# An antibody against a plant phosphoribohydrolase: loops, glutamates and Trp34

The target is cytokinin riboside 5'-monophosphate phosphoribohydrolase from rosids, possibly a single domain of it.

Target sequence: MHQRKAEMAKHSDAFIALPGGYGTLEELLEVITWAQLGIHDKPVGLLNVDGYYNTFLTFIDKAVEEGFISPKARHIIVSAPTAKDLVKKMEEAKRKE

Starting antibody, heavy and light variable domains, each chain numbered sequentially: VH: QVQLVQSGAEVKKPGSSVKVSCKASGGTFRIRALSWVRQAPGQGLEWMGWILIILRMTNYAQKFQGRVIITADESSNTAYMELNSLKSEDTAVYYCAKYSIFGDGSSPGNQVLVLDIWGQGTMVTVSS VL: DIVLTQTPLSLPVSLGDQASISCRSSQSDLDEDGNNDFHWYLQKPGQSPKLLIYKASNRASGVPDRFSGSGSGTDFTLKISRVEAEDLGVYFCSQVMGYHRITFGAGTKLELK

The structures and every statement about binding here come from computation, and are best read as reasonable guesses by a prediction model, not as measurements.

## CDR-H3 beside Leu37

The first mutant carries heavy-chain Ile101 to Phe. Ile101 sits in CDR-H3, where its side chain rests against the target's Leu37. The mutant's predicted grip on the target is much looser than before, so the starting antibody remains the parent sequence. The model does not place Phe101 reliably, so its contacts cannot be read. The larger ring may simply fit poorly where isoleucine sat.

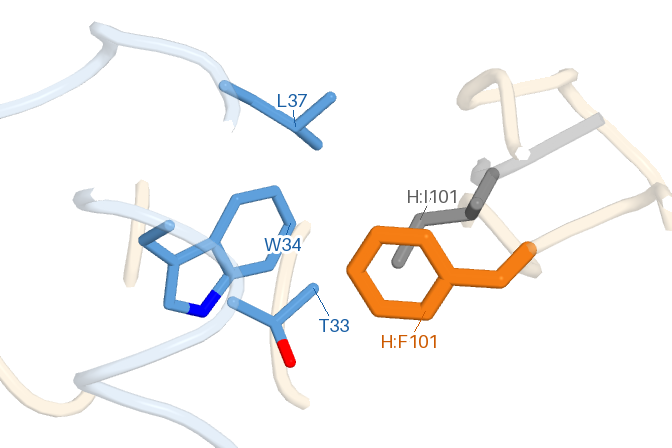
Heavy-chain Ile101 (gray) to Phe (orange), with the target's Thr33, Trp34 and Leu37 in blue. Dashes in these pictures mark polar contacts in a single prediction; the description keeps to bonds found in a majority of the models.

## CDR-H2, CDR-H1 and the helix from Glu26 to Trp34

The next mutant combines two heavy-chain replacements, Leu55 to Met in CDR-H2 and Ser107 to Arg in CDR-H3. Leu55 lies against the target's Phe15, Val31 and His40, while Ser107 only grazes Gly67 and Phe68. The pair is predicted to outperform the parent sequence and is carried forward. Met55 keeps Val31 and His40 but gives up Phe15, and the side chain of Arg107 hydrogen-bonds to the backbone of Glu66. Some neighboring contacts disappear, including Ser106 with Phe68. The new polar contact of Arg107 may help, but the two replacements are not separated.

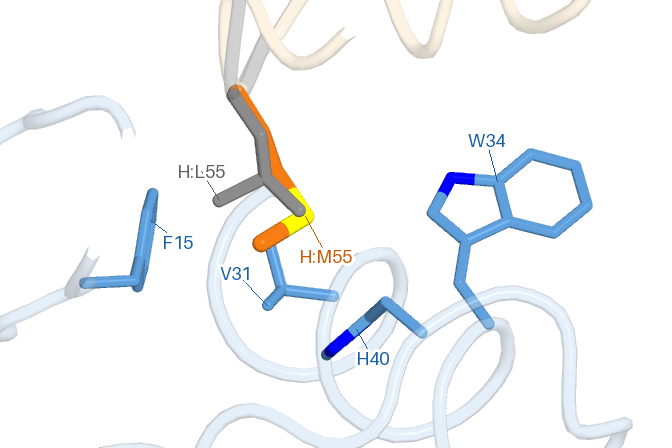
Heavy-chain Leu55 to Met, with the target's Phe15, Val31, Trp34 and His40.

Next come heavy-chain Arg32 to Met, in CDR-H1, and light-chain Asp33 to Tyr, in CDR-L1. Arg32 forms salt bridges with the target's Glu26 and Glu30; Asp33 has no steady contact. Association with the target is predicted to be favored over the parent sequence, and this mutant becomes the new parent. Neither new side chain does much directly: Met32 skims Trp34 and Tyr33 skims Ser70. Nearby, however, heavy-chain Arg30 now forms a salt bridge with Glu27, and Ile31 settles against Glu26. Arg30 may thus make up for the charge pairing lost at Arg32, though the share of each replacement is unknown.

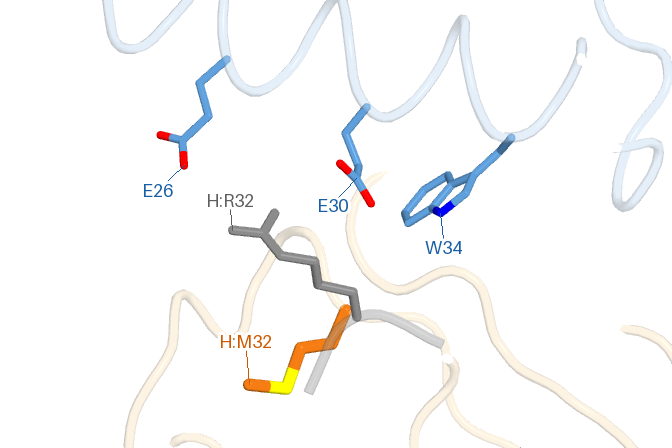
Heavy-chain Arg32 to Met, with the target's Glu26, Glu30 and Trp34.

Two more heavy-chain replacements follow together: Ile54 to Gln in CDR-H2 and Tyr99 to Lys in CDR-H3. Ile54 touches the target's Phe15, Glu27 and Trp34, and Tyr99 lies on Ile39. Predicted binding weakens sharply, and the parent sequence stands. Gln54 hydrogen-bonds to the backbone of Glu27 but loses Phe15 and Trp34; Lys99 still reaches Ile39. Putting polar or charged groups where the target offers greasy surface is a plausible cause, with the blame unassigned between the two.

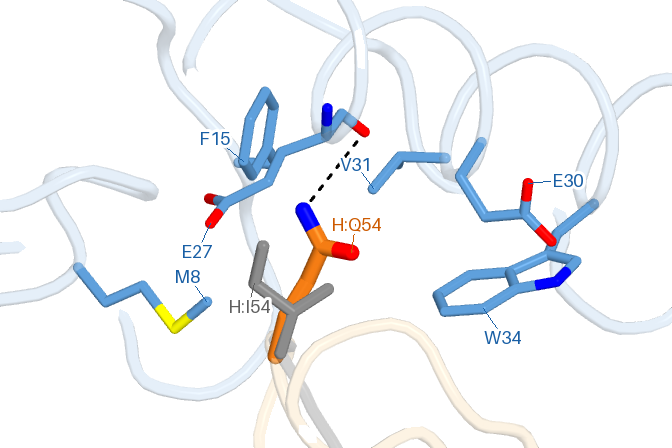
Heavy-chain Ile54 to Gln, with the target's Met8, Phe15, Glu27, Glu30, Val31 and Trp34.

## CDR-H3 along Gly67 to Ser70, and around Ile39

Heavy-chain Ser106 to Ala is a single replacement in CDR-H3. Ser106 makes only marginal contact with the target's Phe68. The change is predicted to yield a looser binder, and the parent sequence is kept. Ala106 has the same marginal contact, so the contacts do not explain the loss.

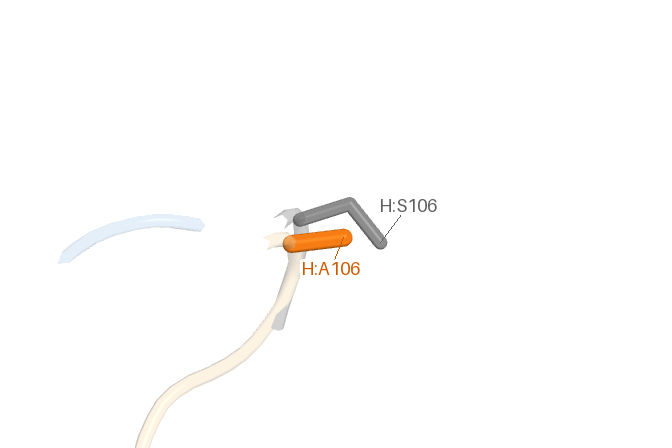
Heavy-chain Ser106 to Ala, with no target residue close enough to be drawn.

The following mutant pairs heavy-chain Arg56 to Lys, in CDR-H2, with Pro108 to Ala, in CDR-H3. Arg56 has no steady target contact, whereas Pro108 rests on the target's Phe68, Ile69 and Ser70. The model flags a possible affinity loss, and a large one; the parent sequence stays. Neither Lys56 nor Ala108 is placed with confidence. Alanine offers less surface than proline, which may matter here, but the pair leaves the cause open.

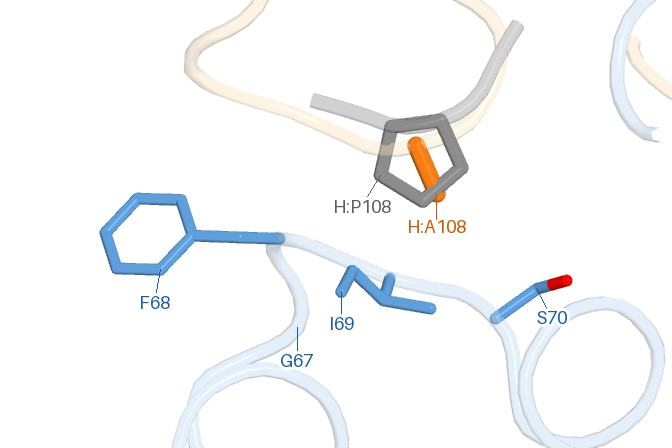
Heavy-chain Pro108 to Ala, with the target's Gly67, Phe68, Ile69 and Ser70.

Heavy-chain Val112 to Glu comes next, also in CDR-H3. Val112 brushes the target's Leu37. The mutant's predicted grip is much looser than before, and it is dropped. Glu112 still only brushes Leu37, while contacts elsewhere vanish: Arg30 with Glu27, Ile54 with Trp34 and Met55 with Val31. A negative charge beside a leucine is a likely source of trouble.

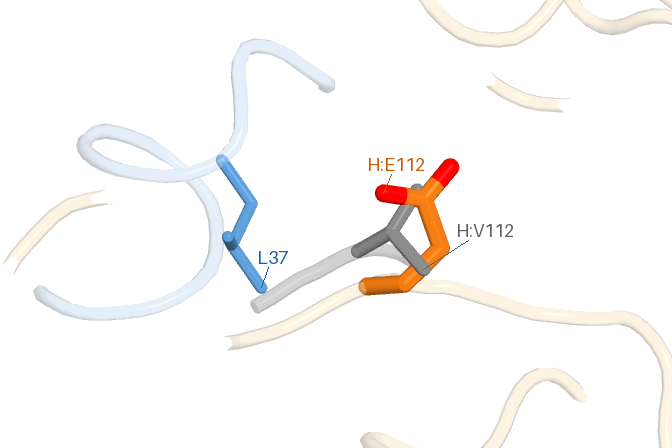
Heavy-chain Val112 to Glu, with the target's Leu37.

Heavy-chain Tyr99, the CDR-H3 residue lying on the target's Ile39, is now replaced by Phe, alone. The mutant is predicted to outperform the parent sequence, and takes its place. Phe99 keeps the contact with Ile39. The two side chains differ only by a hydroxyl, so shedding that polar group beside an apolar isoleucine is the probable benefit.

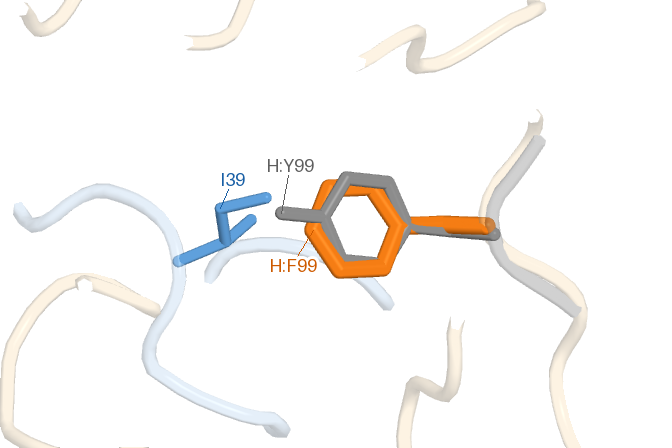
Heavy-chain Tyr99 to Phe, with the target's Ile39.

Heavy-chain Trp50 to Tyr, in CDR-H2, is then combined with Ser106 to Asp, in CDR-H3. Trp50 covers the target's Ile39; Ser106 still sits at the margin of Phe68. Association is predicted to be disfavored relative to the parent sequence, which is retained. Tyr50 stays on Ile39 and adds a hydrogen bond to its backbone, and Asp106 lightly meets Gly67 and Phe68. The extra hydrogen bond evidently does not compensate, perhaps because tyrosine covers less apolar surface than tryptophan, but Asp106 may be at fault instead.

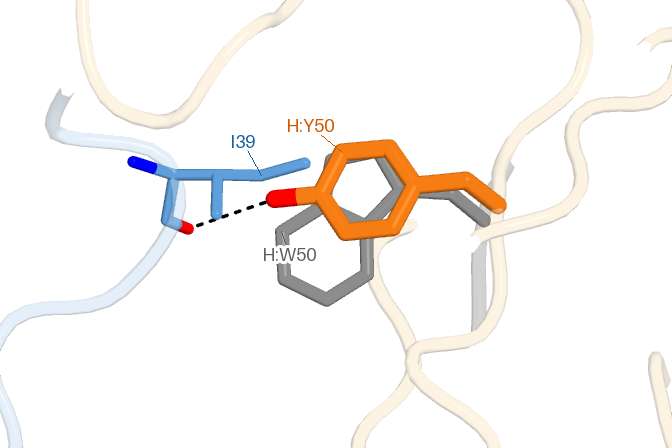
Heavy-chain Trp50 to Tyr, with the target's Ile39.

## The glutamate edge and Trp34

Heavy-chain Ile31 to Phe changes a CDR-H1 residue that lies against the target's Glu26, Glu27 and Glu30. Predicted binding weakens greatly, and the parent sequence is unchanged. Phe31 touches the same three glutamates, but around it Ile54 and Met55 lose Trp34 and Leu52 loses Ile39. The bulkier ring may push its neighbors out of place.

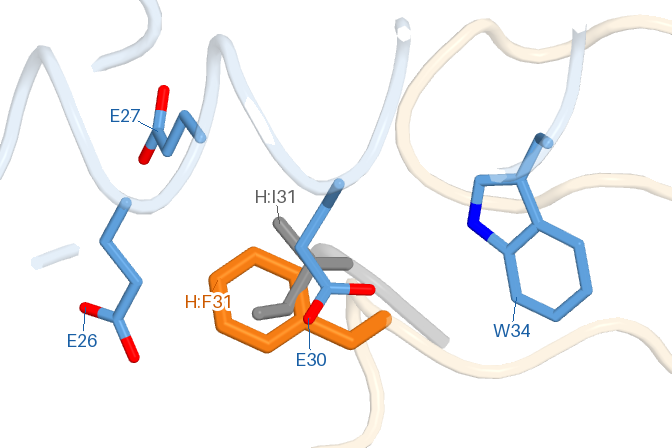
Heavy-chain Ile31 to Phe, with the target's Glu26, Glu27, Glu30 and Trp34.

Another heavy-chain pair is Leu52 to Ile, in CDR-H2, and Leu113 to Thr, in CDR-H3. Leu52 contacts the target's Trp34, Ile39 and His40; Leu113 contacts Trp34, Leu37 and Ile39. Together they are predicted to yield a far looser binder, and they are not kept. Ile52 preserves its contacts, but Thr113 retains only a faint touch on Leu37, and Ile54 and Met55 both lose Trp34. Threonine's smaller, more polar side chain is the likelier culprit, though no mutant tests it alone.

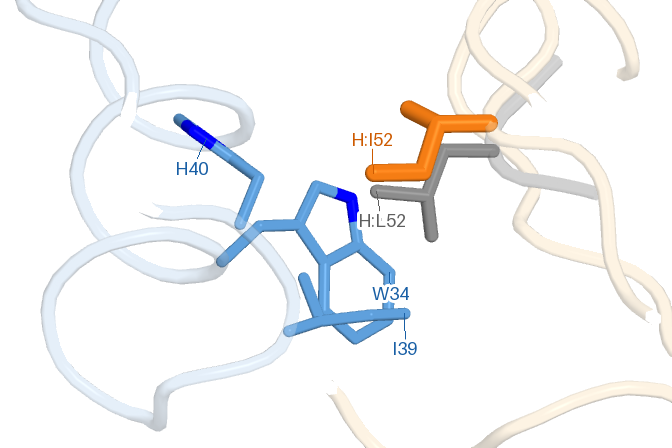
Heavy-chain Leu52 to Ile, with the target's Trp34, Ile39 and His40.

Position 31 is revisited with heavy-chain Ile31 to Thr, alongside light-chain Gly98 to Glu in CDR-L3. Ile31 borders the three glutamates, and Gly98 has no steady target contact. The model flags a possible no-op for affinity: about equal to the parent sequence, which is kept. Thr31 touches only Glu27, Glu98 touches nothing steadily, and Leu113 loses Leu37. A small, polar side chain seems tolerable beside glutamates, unless the two replacements offset each other.

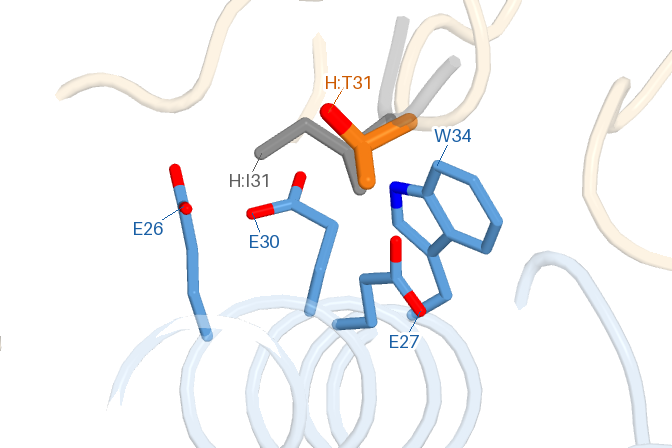
Heavy-chain Ile31 to Thr, with the target's Glu26, Glu27, Glu30 and Trp34.

Next to it in CDR-H1, heavy-chain Arg30 to Asn removes the partner in the salt bridge with the target's Glu27. The mutant's predicted grip is about as tight as before, and the parent sequence is retained. Asn30 hydrogen-bonds to Glu27, and Met57 gains contact with Asp13. The hydrogen bond may stand in for the lost charge pairing.

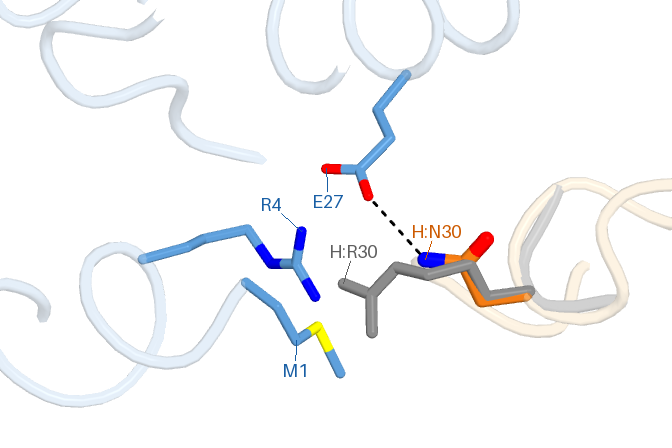
Heavy-chain Arg30 to Asn, with the target's Met1, Arg4 and Glu27.

Heavy-chain Met55 to Trp, in CDR-H2, is joined by Leu113 to Tyr, in CDR-H3. Met55 spans the target's Val31, Trp34, His40 and Lys42, and Leu113 meets Trp34, Leu37 and Ile39. The pair is predicted to underperform the parent sequence by a wide margin and is discarded. Yet the contacts look rich: Trp55 adds Ala14, with a hydrogen bond to its backbone, and Phe15, losing only Trp34, while Tyr113 keeps all three partners and hydrogen-bonds to Trp34. These contacts do not account for the loss; added bulk is one possibility.

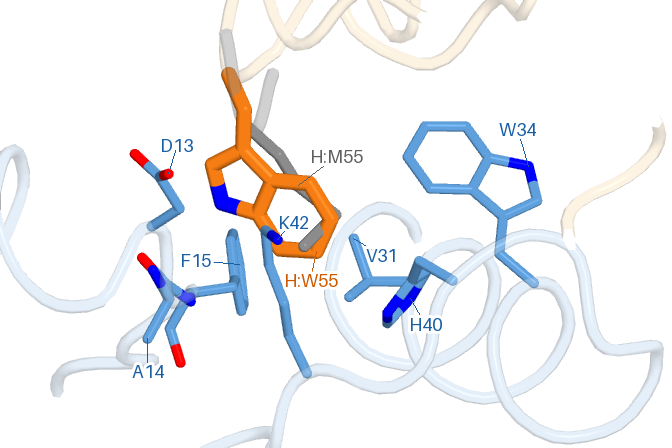
Heavy-chain Met55 to Trp, with the target's Asp13, Ala14, Phe15, Val31, Trp34, His40 and Lys42.

Heavy-chain Leu113 to Trp tests the same CDR-H3 position alone, against the same Trp34, Leu37 and Ile39 contacts. Association is predicted to be disfavored relative to the parent sequence, which stays. Trp113 holds only Ile39, and neighbors retreat: Ala33 from Trp34, Met57 from Lys42 and Phe99 from Ile39. The large side chain probably crowds this spot.

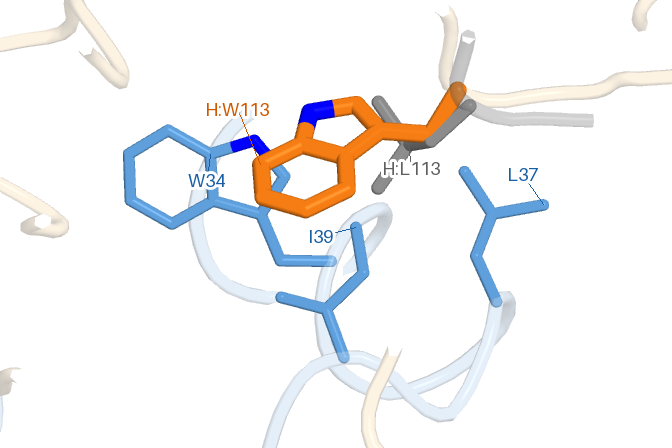
Heavy-chain Leu113 to Trp, with the target's Trp34, Leu37 and Ile39.

Heavy-chain Met32 to Trp, in CDR-H1, is paired with Ile54 to Leu, in CDR-H2. Met32 grazes the target's Trp34, and Ile54 covers Phe15, Glu27 and Trp34. Predicted binding weakens markedly, and the parent sequence holds. Trp32 still only grazes Trp34 and Leu54 keeps all its contacts, but Ala33 and Leu113 lose Trp34. The bulk of Trp32 may disturb them, although Leu54 cannot be cleared.

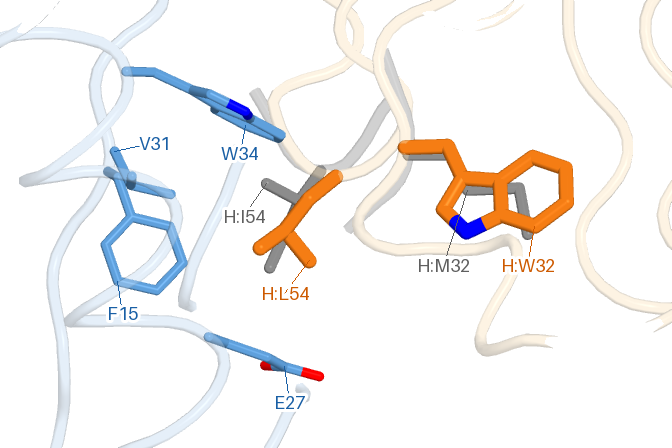
Heavy-chain Met32 to Trp and Ile54 to Leu, with the target's Phe15, Glu27, Val31 and Trp34.

Finally, heavy-chain Arg30 to Tyr again alters the CDR-H1 residue paired with the target's Glu27. It is predicted to yield a much looser binder, and is set aside. Tyr30 hydrogen-bonds to Glu27 and also touches Lys5, but Ile31 loses Glu26 and Glu27, and Met55 loses Trp34. Since uncharged Asn30 is tolerated, the size of tyrosine is a better guess than the missing charge.

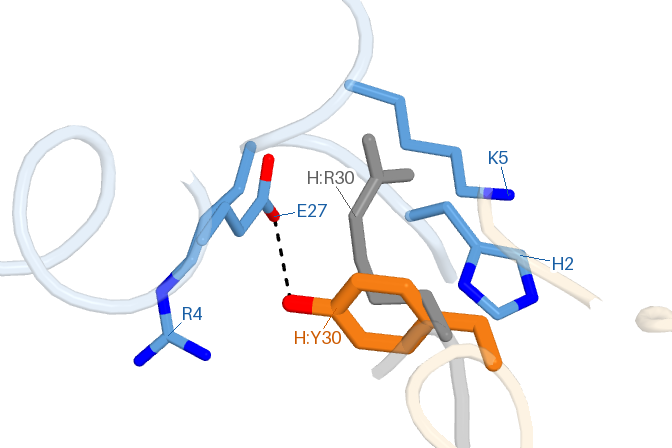
Heavy-chain Arg30 to Tyr, with the target's His2, Arg4, Lys5 and Glu27.

## The overall best

The best design is the parent sequence that took on Phe99. It differs from the starting antibody by heavy-chain Met32, Met55, Phe99 and Arg107 and light-chain Tyr33, and its predicted binding is far better.

Best design: VH: QVQLVQSGAEVKKPGSSVKVSCKASGGTFRIMALSWVRQAPGQGLEWMGWILIIMRMTNYAQKFQGRVIITADESSNTAYMELNSLKSEDTAVYYCAKFSIFGDGSRPGNQVLVLDIWGQGTMVTVSS VL: DIVLTQTPLSLPVSLGDQASISCRSSQSDLDEYGNNDFHWYLQKPGQSPKLLIYKASNRASGVPDRFSGSGSGTDFTLKISRVEAEDLGVYFCSQVMGYHRITFGAGTKLELK

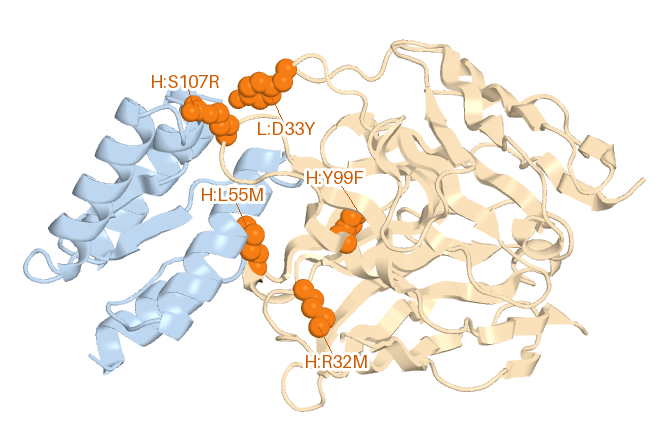
The whole complex, target pale blue and antibody pale orange, with side chains that differ from the start as orange spheres.

## What this target wants from a binder

The predictions favor an apolar heavy-chain surface over the target's Trp34, Leu37 and Ile39. Leucine suits position 113: tryptophan alone does worse there, and threonine and tyrosine fail in pairs. Phenylalanine is preferred to tyrosine at 99, and isoleucine to phenylalanine at 101. Trp50, Leu52, Ile54 and Met55 are worth keeping, though their alternatives were tried only in combination.

Beside Glu26, Glu27 and Glu30, compact side chains matter. Position 30 accepts arginine or asparagine, both able to engage Glu27, but not tyrosine. Position 31 favors isoleucine over phenylalanine; threonine appears tolerable, with the caveat of its light-chain companion.

Along Gly67 to Ser70, Ser106 is better left alone than changed to alanine, and Pro108 is prudent to keep. Arg107 belongs to a favorable pair, but its own contribution is unproven. On the light chain, Glu32 pairs with the target's Lys72, Tyr99 hydrogen-bonds to Asp41 and His100 meets Ile39; none of these was varied.

The things to avoid are a negative charge at heavy-chain position 112, beside Leu37, and extra bulk in the tightly filled spots. A new hydrogen bond or a longer list of contacts does not by itself predict better binding.